Scientist: A tyrosine ends the chain of our target, a DUF6876 domain-containing protein from Methylotenera sp., and all three binding loops of our nanobody meet it.

The target is: MTLQEDLKQFTGTEHWHPFWLGTMHYTDGVKHFANTAGAYWFLDIVGTEVAELQADNPFISVELTVKDMKANIKATDGNGNTLWTRYIEFTDCPDGVYSFYLIDKVFLLTSEY

The starting binder is: QVQLVETGGGLVQTGGSLRLSCKASGRTSGIAWYGWFRQAPGKERDFVAKISSYLGRTTYADSVKGRFTISRDNASNMVYLLMNNLKPEDTAVYYCAAGTTPFRGLNEPKTFAYWGQGTQVTVSS

Computed backbone of the complex, before any changes:
């Protein structure tokens, strides 16, 4: 089972994990992603740079694209407008496209909404 | 800060149809789900259906699947519950609800912060 297939099995969360800065919470599914992919750096970026956008944007779609040890992070509103992007020069996160929502300061997998 | 007002309740015969409406007003921008619950006399408030505000995804209680349809008009902030093939067991006060908790799998009343006054639906034999 690929990591992307594994993530689709999460439909909600038992625990609300606080981000250390207090700007958001994240789900068991997001925690599972961060642990499995070695991607807590991604949560740090979302919690420090994307979460502040929530005040003006109640629904944010976040996409992490990983290819050949490089990544792009793109945050959009629900209307396809780009809110924020960032390029990551190096990561050992597995190749793939990983999709998330940030809703009411909760960072969750798309399967959980 | 979110106000919900239900309309459309009434008396209907078994096998009939009824459409409930809920007008949402106020600070609705943070609402992740709109839903319908119902409460029969002497019973707890039970989940009926919900629709996600941002994506239009729907979830139904098993007892109403195939008979009830929840929908939403984003422009008017109206939430509807179309109830077909009504049964006496559907008799209850129906409540519109709204919540900021985004999770698809959480259908308990406590996950909804805002409630309407309720509208009575009575299904006669």
């Amino acid at each position: 089972m690929t990591l992307q297939e594994d993530l689709k099995q999460f439909t909600g969360t038992e625990h609300w994990h606080p981000f250390w800065l207090g700007t958001m919470h994240y789900t068991d599914g997001v925690k599972h992603f961060a642990n499995t992919a070695g991607a807590y750096w991604f949560l740090d970026i979302v919690g420090t740079e994307v979460a502040e956008l929530q005040a003006d944007n109640p629904f944010i779609s976040v996409e992490l694209t990983v290819k050949d040890m490089k990544a792009n992070i793109k945050a959009t509103d629900g209307n396809g407008n780009t809110l924020w992007t960032r390029y990551i020069e190096f990561t050992d996160c597995p190749d793939g496209v990983y999709s998330f929502y940030l809703i009411d300061k909760v960072f969750l997998l798309t399967s959980e909404y | 800060q979110v106000q919900l007002v239900e309309t459309g309740g009434g008396l209907v015969q078994t096998g009939g149809s009824l459409r409930l409406s809920c007008k949402a007003s106020g600070r609705t921008s943070g609402i992740a789900w709109y839903g319908w619950f119902r409460q029969a006399p002497g019973k707890e408030r039970d989940f009926v259906a919900k629709i996600s505000s941002y994506l239009g995804r729907t979830t139904y209680a098993d007892s109403v699947k195939g008979r009830f349809t929840i929908s939403r008009d984003n422009a008017s902030n109206m939430v509807y519950l179309l109830m077909n093939n009504l049964k006496p067991e559907d008799t209850a006060v129906y409540y519109c609800a709204a919540g900021t908790t985004p999770f698809r799998g959480l259908n308990e009343p406590k996950t909804f912060a805002y409630w309407g006054q309720g509208t009575q639906v009575t299904v006669s034999s």

Colleague: That is target Tyr113, numbering each chain sequentially rather than by an antibody scheme. All structures and outcomes here are computed predictions about the interface, not measurements.

Scientist: In the binder's CDR2, Ser53 grazes target Tyr113, while Leu55 rests against target Phe59, Tyr101 and Tyr113. Tell me plainly whether Ser53→Phe with Leu55→Trp helps or harms predicted binding.

Colleague: Harms, greatly. No reliable placement emerges. The added bulk may crowd the site, though neither substitution can be blamed alone.

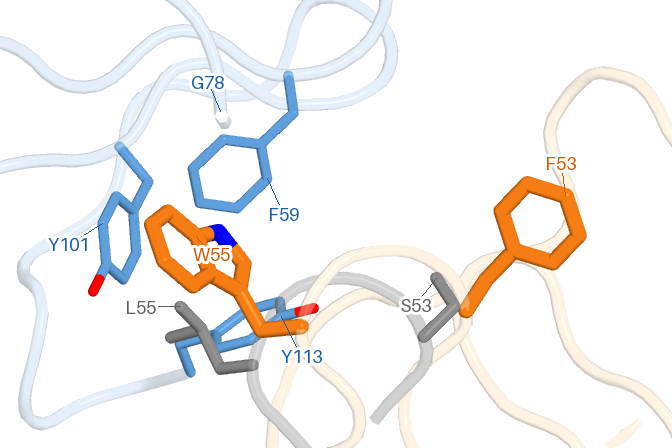
Binder Ser53→Phe and Leu55→Trp, old side chains gray and new ones orange, with target Phe59, Tyr101 and Tyr113 in blue. Throughout, dashed lines are the polar contacts of just the one model drawn; some don't hold up in repeat predictions, and the text doesn't count them.

Scientist: Binder Arg104, in CDR3, lies against target Tyr113 and shares a backbone hydrogen bond with Glu112. Does Leu55→Ala with Arg104→Val make a better predicted binder?

Colleague: No, a far worse one, with an uncertain pose. Shortening both side chains plausibly removes support around target Tyr113.

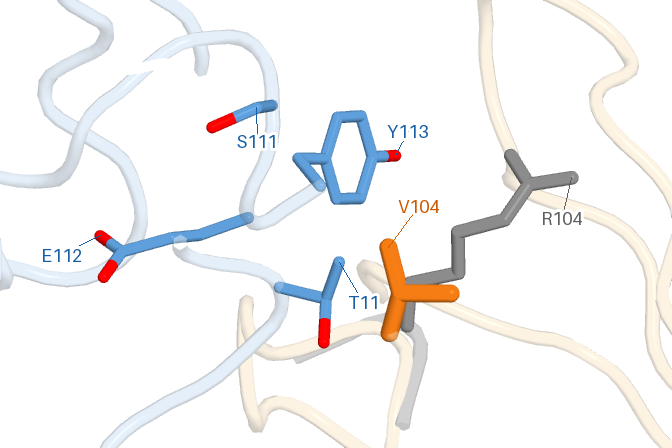
Binder Arg104→Val, overlaid on the earlier pose, with target Glu112 and Tyr113.

Scientist: Binder Tyr54 contacts target Pro58, Phe59 and Tyr113, its backbone hydrogen-bonding to the last. Could you tell me whether Tyr54→His with Arg104→Glu improves affinity?

Colleague: No, predicted affinity drops sharply, and no convincing complex forms. The smaller, more polar ring, the reversed charge, or both could be responsible.

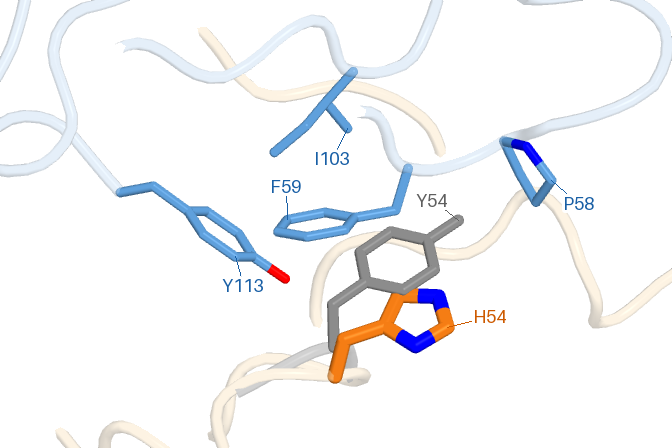
Binder Tyr54→His, overlaid on the earlier pose, with target Pro58, Phe59 and Tyr113.

Scientist: Back to binder Leu55, among the target's aromatic rings. I'd welcome your opinion on whether Leu55→Ile pushes modelled affinity up or down.

Colleague: Up, making this variant the current lead. Isoleucine keeps the contacts with target Phe59, Tyr101 and Tyr113, and binder Arg57 now leans on Tyr113 too. Branching nearer the backbone may fit better while remaining hydrophobic.

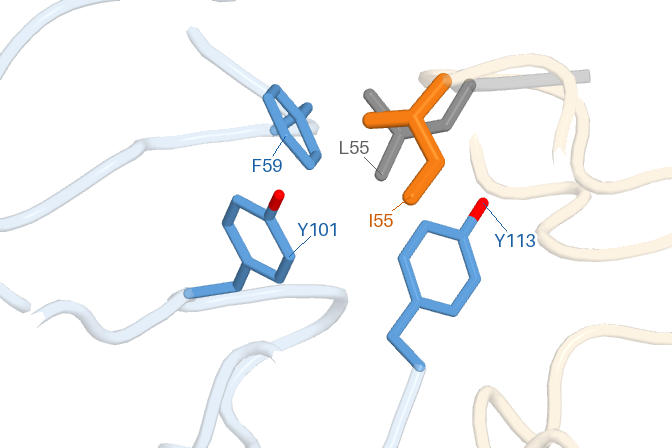
Binder Leu55→Ile with target Phe59, Tyr101 and Tyr113.

Scientist: Here binder Tyr54 also reaches target Ile103, and Gly105 in CDR3 just brushes target Thr11. How's predicted binding affected by Tyr54→Trp with Gly105→His?

Colleague: Positively, so both join the current lead. Tryptophan keeps tyrosine's contacts, and histidine meets target Gly12. Meanwhile binder Ile55 loses target Phe59, and binder Phe103 loses Gly12. The larger side chains may cover more surface, but their contributions aren't separated.

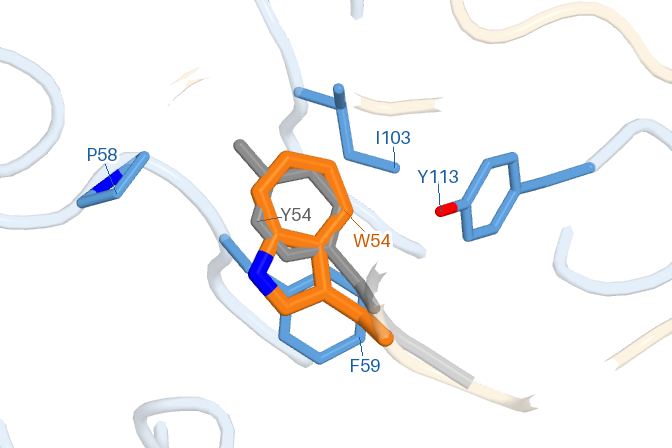
Binder Tyr54→Trp with target Pro58, Phe59, Ile103 and Tyr113.

Scientist: Binder Ser52, in CDR2, sits against target Tyr113. Does Ser52→Lys help or harm predicted binding?

Colleague: It harms it severely, leaving no trustworthy pose. A long, charged side chain probably cannot fit where serine does.

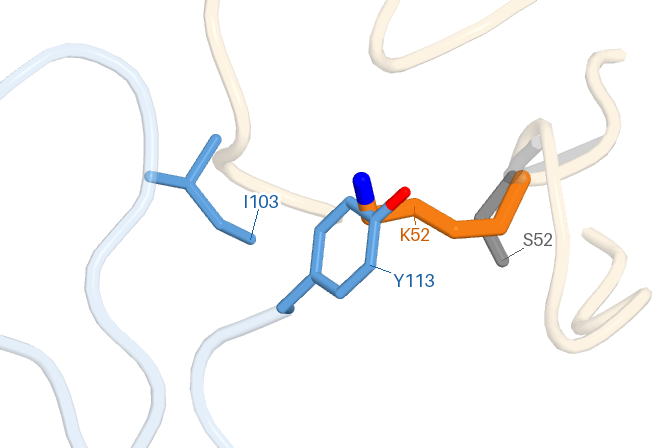
Binder Ser52→Lys, overlaid on the earlier pose, with target Ile103 and Tyr113.

Scientist: At that same contact, does Ser52→Met make a better predicted binder?

Colleague: No, a much worse one. Methionine still touches target Tyr113, and binder Arg104 gains a hydrogen bond to that residue's backbone. But binder Ser53 and Trp54 lose their backbone hydrogen bonds to it, and Arg57 stops leaning on it. Methionine is uncharged, so size alone may disturb this arrangement.

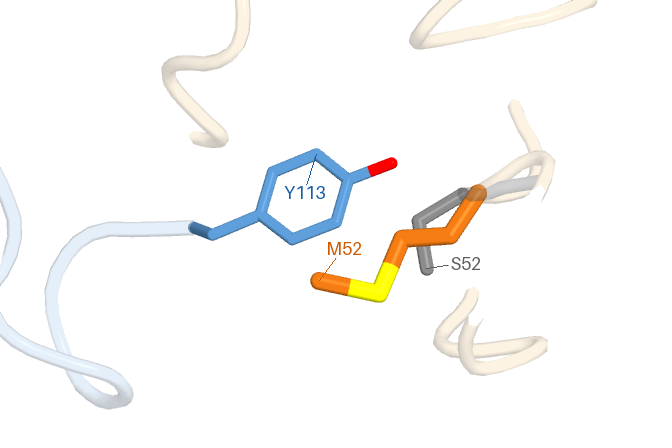
Binder Ser52→Met with target Tyr113.

Scientist: Binder Phe103, in CDR3, nestles among target Thr13, Trp16, Thr27, Val106 and Leu108. Could you say whether Phe103→Ser improves affinity?

Colleague: No, expected affinity drops steeply. Serine only skims target Gly12, Thr13, Glu112 and Tyr113, and binder Pro102 trades target Leu108 for Val106. A small polar group likely leaves this largely hydrophobic patch unfilled.

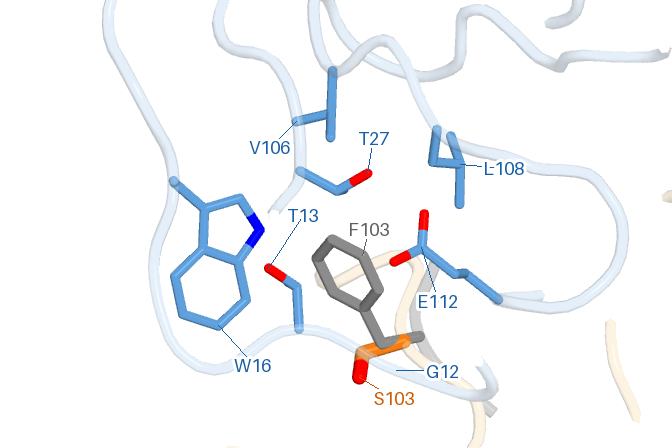
Binder Phe103→Ser with target Thr13, Trp16, Val106 and Leu108.

Scientist: Binder Thr100 lightly touches target Ile103 and Asp104. Does Thr100→Ser, with Phe103→Gln at that hydrophobic patch, push modelled affinity up or down?

Colleague: Far down, with no dependable placement. Given the serine result at 103, I suspect glutamine's polarity, although Thr100→Ser may contribute.

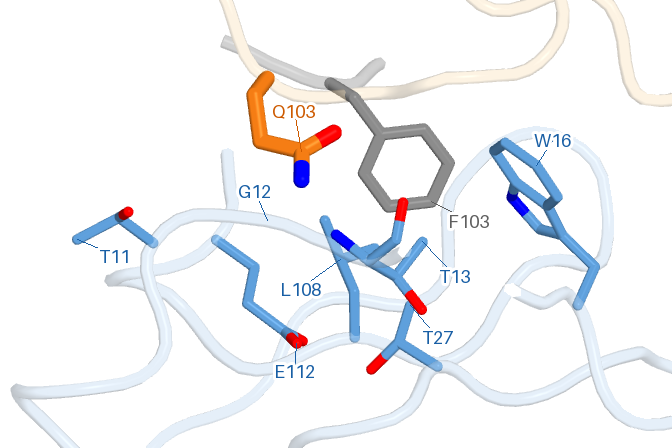
Binder Phe103→Gln with target Thr13, Trp16, Thr27 and Leu108.

Scientist: Binder Ser29, in CDR1, grazes target Pro58, and the backbone of binder Ser53 hydrogen-bonds to target Tyr113. How's predicted binding affected by Ser29→Thr with Ser53→Ala?

Colleague: Very negatively. Yet both contacts persist, while binder Trp54 loses target Ile103 and binder Ile55 regains target Phe59. These contacts don't explain so large a fall.

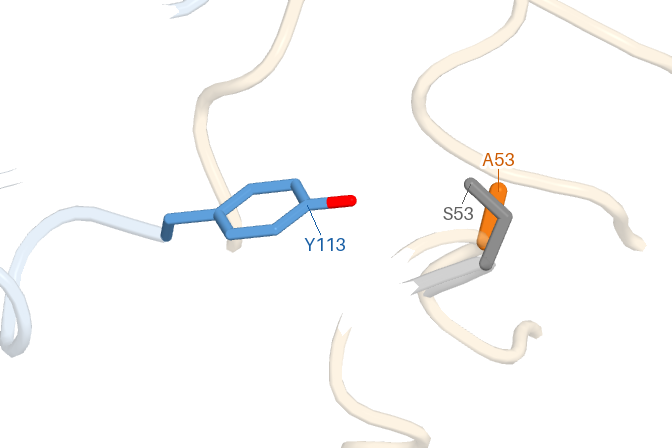
Binder Ser53→Ala with target Tyr113.

Scientist: Binder Trp54 spans target Pro58, Phe59, Ile103 and Tyr113. Tell me whether Trp54→Phe helps or harms predicted binding.

Colleague: Neither, really, so the current lead keeps tryptophan. Phenylalanine preserves those contacts and the backbone hydrogen bond to target Tyr113, suggesting that a single hydrophobic ring suffices.

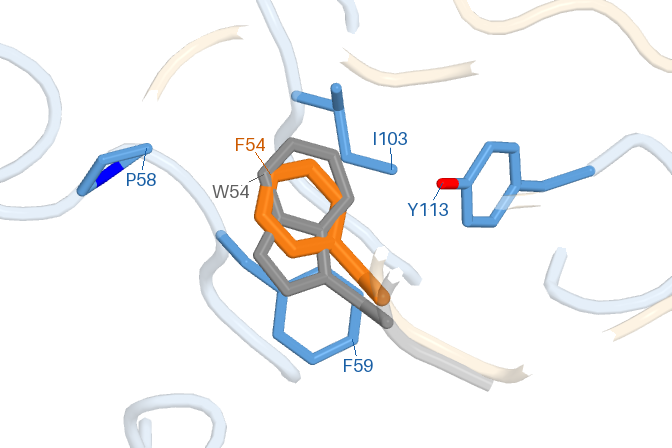
Binder Trp54→Phe with target Pro58, Phe59, Ile103 and Tyr113.

Scientist: Binder Ala32, in CDR1, hydrogen-bonds through its backbone to target Tyr113, which binder Ser52 also touches. Does Ala32→Gly with Ser52→Arg make a better predicted binder?

Colleague: No, a far worse one, whose position is unresolved. Crowding by arginine would fit the earlier results at 52, though glycine could also loosen CDR1.

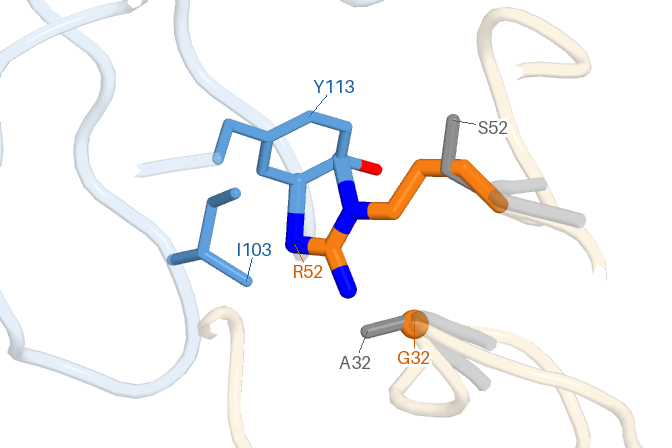
Binder Ala32→Gly and Ser52→Arg with target Ile103 and Tyr113.

Scientist: Binder Ile55 currently contacts target Tyr101 and Tyr113. Could you tell me whether Ile55→Tyr improves affinity?

Colleague: No, computed affinity drops. The ring meets target Phe59 and Tyr101 but leaves Tyr113, which also loses its hydrogen bond with binder Ser53 and its packing with Arg57. New hydrogen bonds, including binder Arg57 to target Tyr101 and binder Thr100 to target Asp104, apparently don't compensate.

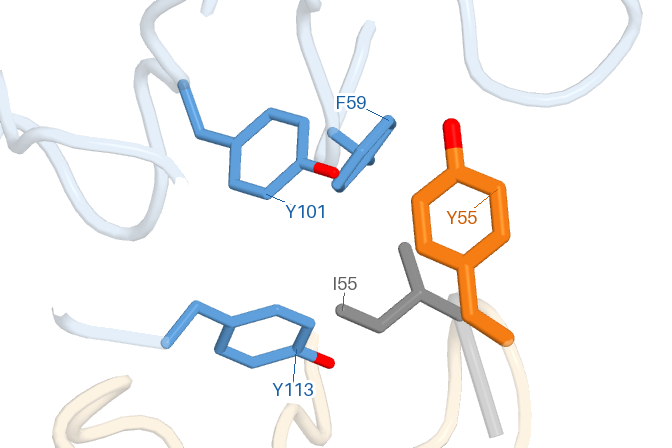
Binder Ile55→Tyr with target Phe59, Tyr101 and Tyr113.

Scientist: Binder Arg104 now lies along target Thr11, Glu112 and Tyr113 and hydrogen-bonds to the Ser111 backbone, while binder His105 touches target Gly12. Does Arg104→Leu with His105→Phe push predicted affinity up or down?

Colleague: Down. Leucine retains only the Tyr113 contact and the backbone bond with Glu112, while phenylalanine covers Thr11 and Gly12. Binder Trp54 also loses its backbone bond to target Tyr113. The missing polar contacts may matter, but neither substitution is isolated.

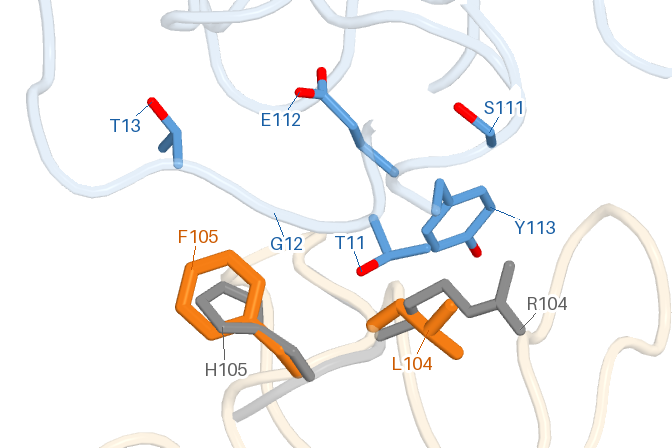
Binder Arg104→Leu and His105→Phe with target Thr11, Gly12, Ser111, Glu112 and Tyr113.

Scientist: Take binder Ser29, near target Pro58, and binder Ser52, against target Tyr113. How's predicted binding affected by Ser29→Gly with Ser52→Asp?

Colleague: Negatively, by a wide margin, and no clear pose emerges. Aspartate is larger than serine and might also repel the target's terminal carboxylate. Glycine's share is unknown.

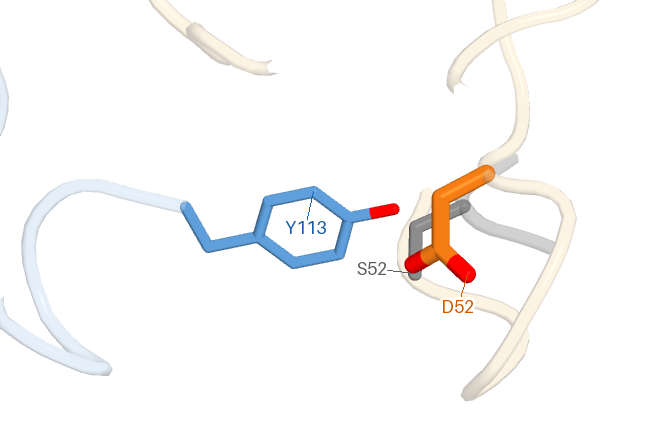
Binder Ser52→Asp with target Tyr113.

Scientist: Binder Phe103 still occupies the patch around target Trp16. Tell me plainly whether Phe103→Leu helps or harms predicted binding.

Colleague: Helps, and this variant becomes the current lead. Leucine keeps target Thr13 and Trp16, exchanging Thr27, Val106 and Leu108 for Gly12 and Glu112. Binder Pro102 gains target Val106, and binder His105 gains target Thr13. A smaller but still hydrophobic side chain may let the loop settle closer.

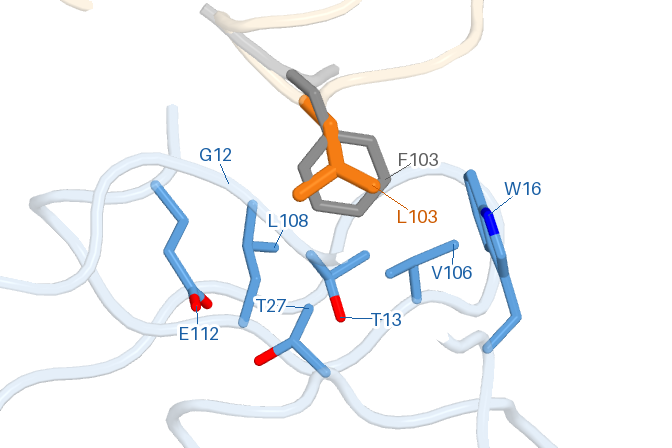
Binder Phe103→Leu with target Gly12, Thr13, Trp16 and Glu112.

Scientist: Which design comes out best overall?

Colleague: The one carrying Tyr54→Trp, Leu55→Ile, Phe103→Leu and Gly105→His. It is predicted to bind far better than the starting nanobody, with a confidently modelled interface.

Its sequence is: QVQLVETGGGLVQTGGSLRLSCKASGRTSGIAWYGWFRQAPGKERDFVAKISSWIGRTTYADSVKGRFTISRDNASNMVYLLMNNLKPEDTAVYYCAAGTTPLRHLNEPKTFAYWGQGTQVTVSS

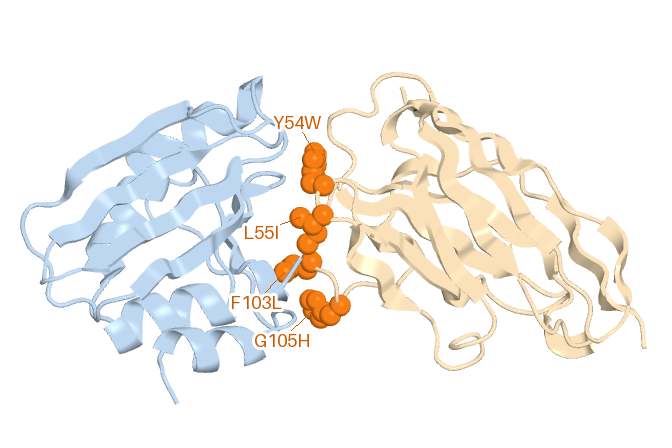
The final complex, target pale blue and binder pale orange, with side chains that differ from the start as orange spheres.

Scientist: So what does this target want from a binder?

Colleague: The predictions favor enclosing target Tyr113, with backbone hydrogen bonds from binder Ala32, Ser53 and Trp54, and packing from Trp33, Ser52, Trp54, Ile55, Arg57, Pro102 and Arg104. In CDR2, they favor a small serine at 52, tryptophan or phenylalanine at 54, and isoleucine at 55. In CDR3, they favor hydrophobic leucine at 103, joining binder Thr101 and Leu106 against target Trp16, with Arg104 and His105 hydrogen-bonding to the target's backbone.

They argue against larger residues at binder position 52, tyrosine at 55 and polar residues at 103. Keeping Ser53 and Arg104 also looks prudent, though that evidence, like the case for His105, comes only from paired substitutions.